Designing a minibinder against bacterial NADH dehydrogenase subunit E

A phenylalanine heads a cluster of aromatic residues on the surface of bacterial NADH dehydrogenase subunit E, the target of this 63-residue minibinder. All structures and binding effects described here are computed, with none measured in a laboratory.

Target sequence: MSEMKLACDVAEQVRAICDKHGNQPGELINILHEAQHLHGYLPEEMQRIIASKLNIPVSRVYGVVTFYTFFTMQPKGKHPISVCMGTACYVRGSEKLLEEFKRVLGIEVGETTPDGKYSLDCLRCVGACGLAPVVMIGDKVYGRLQPIDVKKILEEEDEKD

Starting binder: PSFREFRRRFDEILEDIVDYFEGFVRHYSLEEAARRVARRFRFSERQYRYARRRLIERYRERQ

In silico complex, binder last:
């Protein structure tokens, strides 16, 4: 399979992020955070650009990216699902909710369903902690979800396709 | 991953994480800086306790 190539403007923006951080290896994790925020995920070509700019082995970048679950190397699904794992949501059962999403979708955190329709991720805070536990699907915010609600919500999203 | 695997992989990239941790230490206590790192990486409580110890220990060695 041919390697995916980054758009020229994305590659230039990633290099600019590295430049902003002085191309210092000690800024690796900060750079990765910004790059993922910009592009949504950290494909191997982007990791090579970062490694080149910082003058470090790509294996060092890859080690960091693959260790931490909030980093992902896969593009987001058409309907990204983000389960809030902030303290309030966690106390109110977001872990069980996340496990139900995994079960129903057949994927793990950081993965995308084989049909490309859904991706599953965790996030820190969506600014709606009074609605805990919170899940975002695309632009929609769902609050106070229970695991039993997961199938119904996904069926509703499937109908829109 | 298992906690044993977490420790090994964490230690492999310790220098990169300590570099990141130091950015918080400028503005926060060592304990708060470690907790902010743990939040960013979504560490469990057990992972946080290990990371906090290793981060503070390595930071002090660098001083």
């Amino acid at each position: 399979m041919s390697e995916m190539k980054l758009a020229c403007d994305v590659a230039e923006q990633v290099r600019a992020i590295c430049d902003k951080h002085g191309n210092q290896p000690g800024e690796l994790i900060n750079i990765l955070h910004e790059a993922q925020h910009l592009h949504g995920y950290l494909p191997e070509e982007m990791q090579r650009i970062i490694a080149s700019k910082l003058n470090i082995p790509v294996s060092r970048v890859y080690g960091v990216v693959t260790f931490y679950t909030f980093f992902t190397m896969q593009p987001k699904g058409k309907h990204p699902i983000s389960v809030c794992m902030g303290t309030a949501c966690y106390v109110r059962g977001s872990e069980k909710l996340l496990e139900e999403f995994k079960r129903v979708l057949g994927i793990e955190v950081g993965e995308t369903t084989p049909d490309g329709k859904y991706s599953l991720d965790c996030l820190r805070c969506v600014g709606a902690c009074g609605l805990a536990p919170v899940v975002m699907i695309g632009d929609k915010v769902y609050g106070r979800l229970q695991p039993i609600d997961v199938k119904k919500i996904l069926e509703e999203e499937d109908e829109k396709d | 991953p298992s906690f044993r695997e977490f420790r090994r992989r964490f230690d492999e990239i310790l220098e990169d994480i300590v570099d990141y941790f130091e950015g918080f230490v400028r503005h926060y206590s060592l304990e708060e800086a470690a907790r902010r790192v743990a939040r960013r990486f979504r560490f469990s409580e057990r992972q946080y306790r290990y990371a906090r110890r290793r981060l503070i220990e390595r930071y002090r060695e660098r001083q």

That phenylalanine is target F67. The binder lays its first helix across it and toward target I29 and R60, with further contacts from helix 2 and a loop. Each variant is built on the reference, the best design so far, which begins as the starting binder.

What happens with R9→Q, F41→H and F43→D together? Binder R9, in helix 1, hydrogen bonds to the backbone of target T66 and rests on F67. Binder F41, in helix 2, meets target I29 and Y68, while loop residue F43 touches target F67. Predicted binding is reduced, and the variant has no reliable placement. Making two hydrophobic contacts polar may be costly, though the replacements cannot be judged separately.

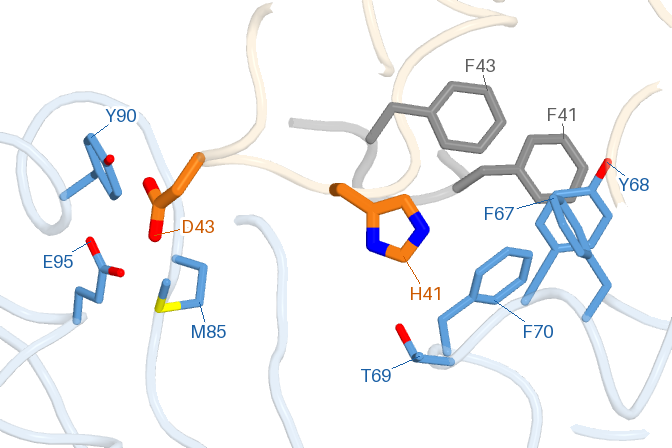
F41→H and F43→D are laid onto the reference pose near target F67, Y68 and F70, with old side chains gray, new ones orange and target residues blue. Here and below, any dashes link polar atoms that lie close in one sampled model; only those that persist from model to model count as bonds in the text.

Do E15→D and G23→N in helix 1, with I56→L in helix 3, make a difference? None of the original residues touches the target consistently. Predicted binding is essentially unchanged. Binder N23 grazes target E27 and N30, apparently too lightly to matter, and the starting design remains the reference.

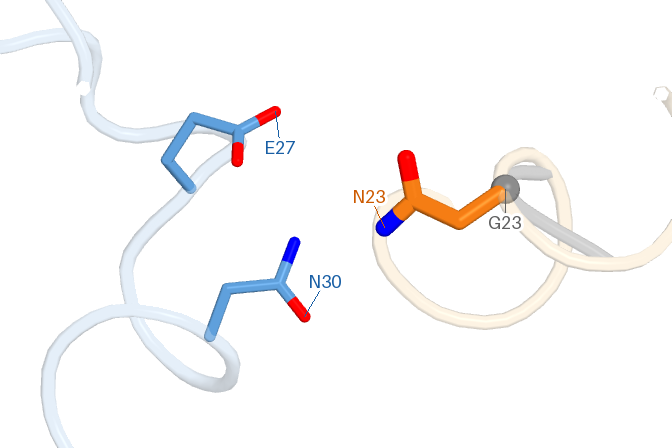
G23→N appears beside target E27 and N30, with the old binder laid onto the new pose.

What does D19→N do in helix 1, where the aspartate lies against target G26? It leaves predicted binding about the same and is not kept. The asparagine makes the same contact with a similar shape, suggesting that the negative charge matters little here.

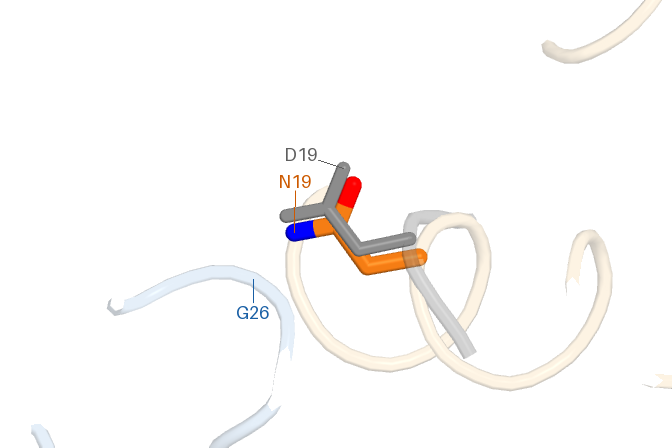
D19→N is shown with target G26.

How does D19→S fare at that same contact with target G26? Predicted binding is improved, and this variant becomes the reference. Serine also rests on the glycine, so the contacts alone do not explain the gain. Since removing the charge with asparagine has little effect, serine's smaller size may be what suits this target loop.

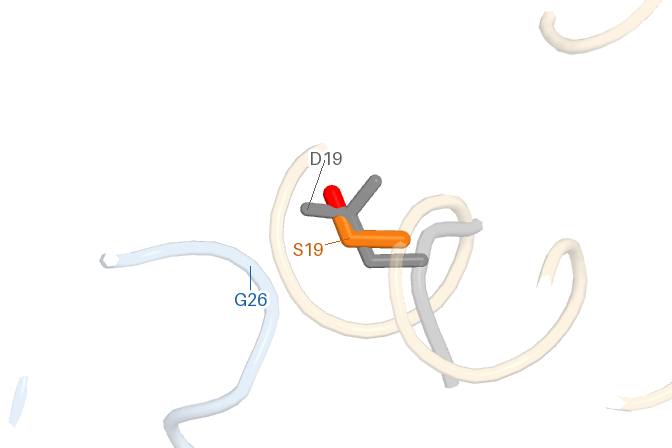
D19→S is shown with target G26.

What follows from R9→N? In the new reference, binder R9 hydrogen bonds to target T66 and the backbone of G63, and lies against F67. The replacement reduces predicted binding and leaves the binder's position uncertain. Asparagine is probably too short to reproduce those bonds with the helix seated as it is.

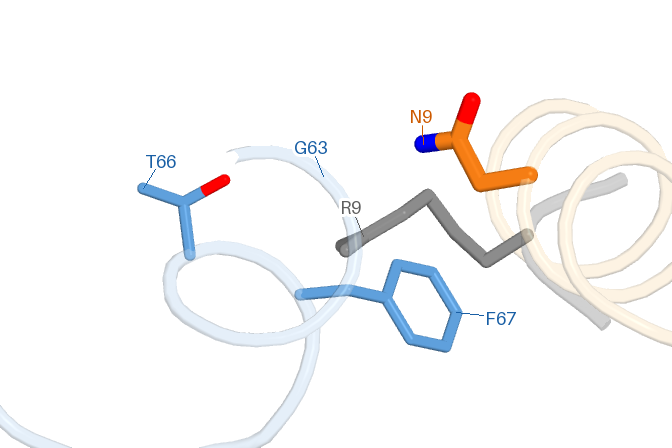
R9→N is shown near target G63, T66 and F67.

How does the binder respond to P1→R, I13→V and I17→Y? Its terminal P1 has no steady contact. In helix 1, I13 sits against target G63, V64 and F67, while I17 brushes target I29 and F67. Predicted binding is reduced. Binder V13 keeps the same partners, and Y17 presses more fully on its own. Binder F6 gains target Y68, while binder F41 trades Y68 for F70 and F71. These contacts offer no clear reason for the loss, a reminder that touching more of the target need not help.

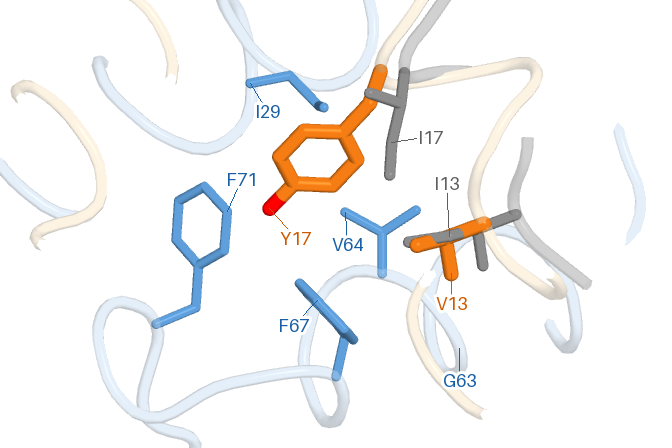
I13→V and I17→Y appear among target I29, G63, V64, F67 and F71.

What is the effect of D16→E? Binder D16, in helix 1, forms a salt bridge with target R60 and nestles against R60 and V64. Predicted binding is reduced, with no dependable pose. Glutamate keeps the charge but adds a methylene group, so its reach may be a poor match in this arrangement of the helix.

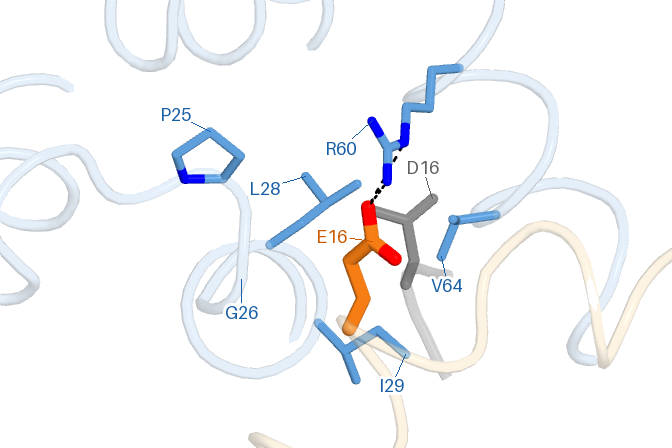
D16→E is shown with target residues including G26, I29, R60 and V64.

What comes of Y20→L, where the helix 1 tyrosine covers target I29 and N30? The result is reduced predicted binding, and the new contacts cannot be placed with confidence. Leucine is hydrophobic, but a broad ring with a polar tip may better suit a surface that pairs an isoleucine with an asparagine.

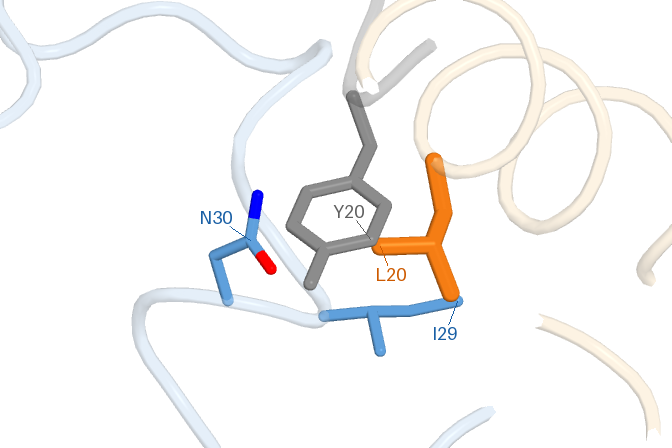
Y20→L is shown beside target I29 and N30.

How do D16→E, I17→V and R40→I behave together? Binder D16 pairs with target R60, binder I17 lightly touches target I29 and F67, and R40 in helix 2 makes a backbone hydrogen bond with target Y68. Predicted binding is greatly reduced, and no clear pose emerges. The drop exceeds that of D16→E alone, suggesting an added cost from one or both of the other replacements.

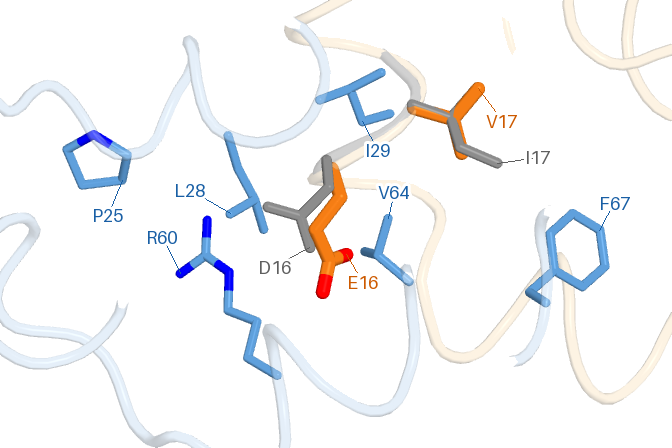
D16→E and I17→V are laid onto the reference pose near target I29, R60, V64 and F67.

What about P1→R, F6→Y and F10→W? Binder P1 has no lasting partner, whereas both helix 1 phenylalanines lean on target F67. This combination reduces predicted binding and gives no trustworthy placement. An added hydroxyl or a larger ring could disturb the aromatic packing, but neither is tested alone.

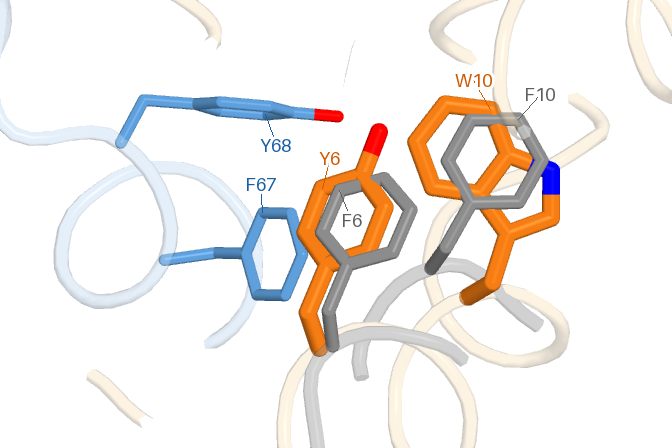
F6→Y and F10→W are shown with target F67 and Y68.

Does R4→E matter, at a helix 1 position with no steady target contact? Predicted binding is effectively unchanged. The glutamate finds no partner either, which probably explains why the charge reversal is tolerated. The reference still carries only D19→S.

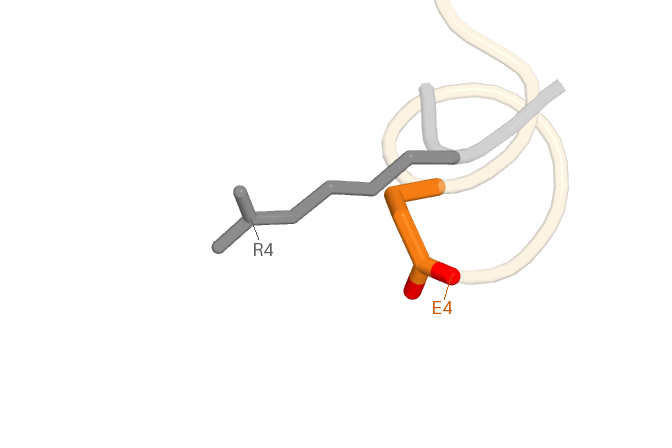
R4→E is shown with no target residue close enough to draw.

What happens when R9→N, I13→T and D16→E are combined? Binder R9 contacts target G63, T66 and F67, binder I13 lies on target G63, V64 and F67, and binder D16 meets target R60 and V64. Predicted binding is greatly improved, and all three replacements join D19→S in the new reference.

The binder shifts on the target. Its N9 rests on target F67, its T13 both touches and hydrogen bonds to target Y68, and its E16 reaches target G26 and I29 while keeping the R60 salt bridge. Binder E12 gains a backbone hydrogen bond with target R60, and binder I17 settles against target I29 and Y68. Binder S19 and F43 lose their packing against target G26 and F67, respectively.

R9→N and D16→E each reduce predicted binding alone, so their effects depend on their neighbors. Threonine's hydroxyl may favor a new seating that suits a shorter residue at 9 and a longer one at 16. Because I13→T is never isolated, the credit belongs to the combination.

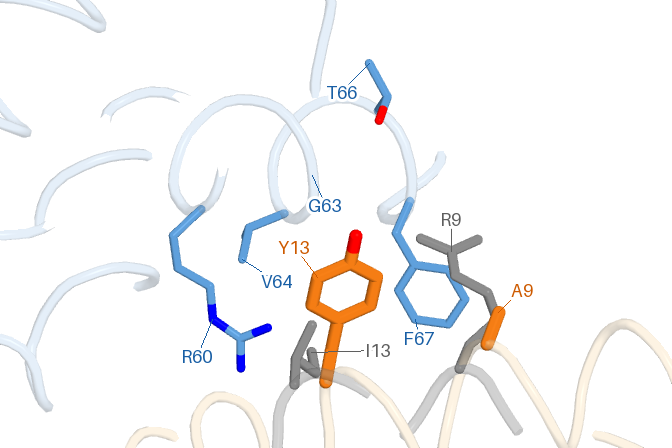
I13→Y and R9→A are shown near target R60, G63, V64, T66 and F67.

Those two replacements belong to a separate variant, made just before that combination from the reference carrying only D19→S: what do R9→A, I13→Y and F43→I do? All three original binder residues touch target F67, and R9 also supplies hydrogen bonds. Predicted binding is greatly reduced against that earlier reference, with no reliable pose, and none is kept. Alanine cannot make arginine's side-chain bonds, and tyrosine may crowd the target helix, though the individual effects are unknown.

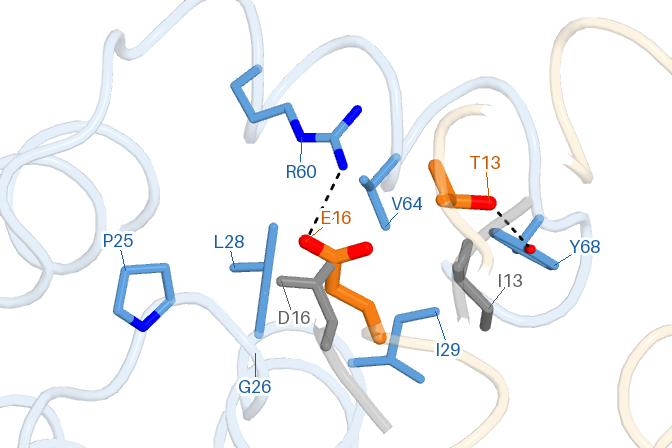
I13→T and D16→E are shown with target residues including G26, I29, R60 and Y68.

How does the reference carrying N9, T13, E16 and S19 respond to E12→R, E15→D and E16→D, all in helix 1? Binder E12 has its backbone bond with target R60, binder E15 skims target G26, and binder E16 spans target G26, I29 and R60. Predicted binding is sharply reduced. Binder R12 only grazes target G63 and F67, and D15 has no steady contact. Binder D16 keeps the salt bridge but lies against target R60 and V64, and binder F41 loses a backbone hydrogen bond with target T69. The shorter acid may not suit the shifted pose, and an arginine near target R60 may add repulsion.

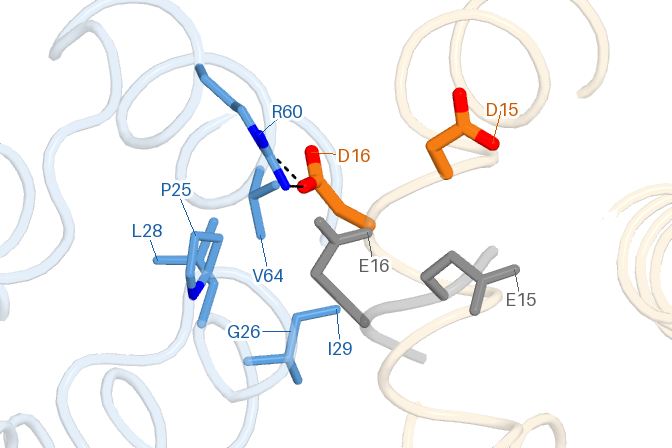
E15→D and E16→D appear near target G26, I29, R60 and V64.

What does T13→L do, where the threonine touches and hydrogen bonds to target Y68? Predicted binding is greatly reduced, and the binder's placement becomes uncertain. Leucine is larger and has no hydroxyl, so it probably both removes the bond and crowds the contact.

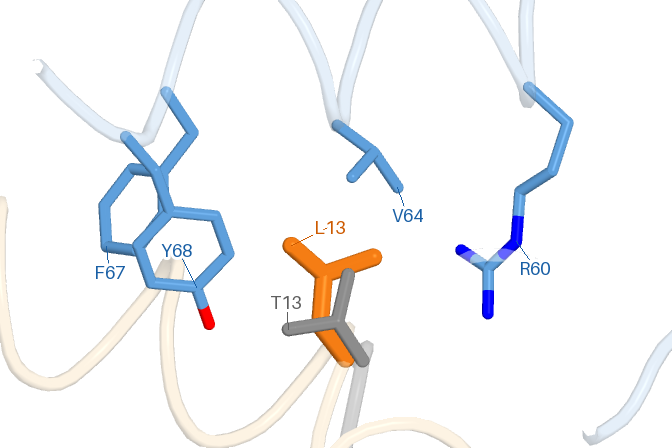
T13→L is shown among target R60, V64, F67 and Y68.

What is the effect of E16→K, where the glutamate lies on target G26 and I29 and pairs with R60? It strongly reduces predicted binding, leaving no dependable pose. The likely reason is that lysine replaces a salt bridge with two positive charges close together.

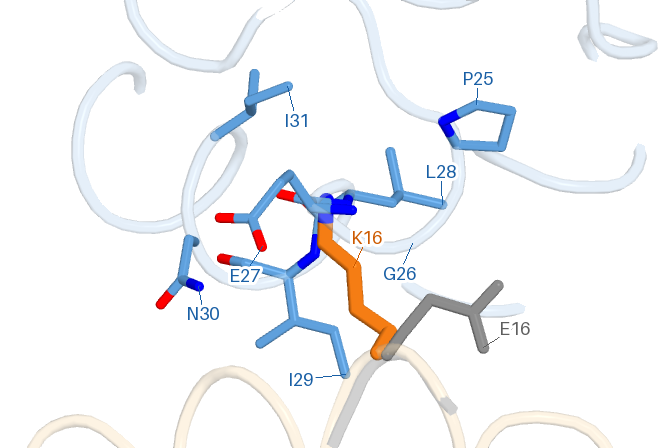
E16→K is laid onto the reference pose near target G26, E27, I29 and N30.

The best design overall carries R9→N, I13→T, D16→E and D19→S. Its predicted binding is greatly improved over the start, and its interface is modelled with confidence.

Final binder: PSFREFRRNFDETLEEIVSYFEGFVRHYSLEEAARRVARRFRFSERQYRYARRRLIERYRERQ

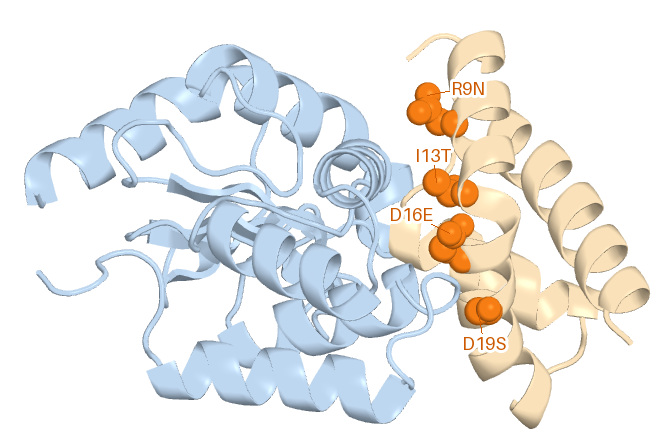
The final complex shows the target in pale blue and the binder in pale orange, with side chains that differ from the start as orange spheres.

The predictions favor a binder that covers the target's aromatic cluster with rings of its own. Binder F6 and F10 meet target F67, binder F43 meets target Y68, and binder F41 spans target Y68, F70 and F71. Nearby, hydrophobic I17 on the binder lies against target I29 and Y68, binder Y20 covers target I29, N30 and H33, and binder R40 hydrogen bonds to target H33 and rests on F70.

Along helix 1, they favor a matched set of polar residues: asparagine at 9 against target F67, threonine at 13 bonded to target Y68, and glutamate at 16 paired with target R60. A small serine at 19 also suits the site, and in the final model it hydrogen bonds to the backbone of target G26. The predictions argue against bulk at 13, positive charge at 16, leucine in place of the ring at 20 and, less certainly, changes to the contacting phenylalanines. They favor choosing positions 9, 13 and 16 together, since the best side chain for each appears to depend on how the helix sits.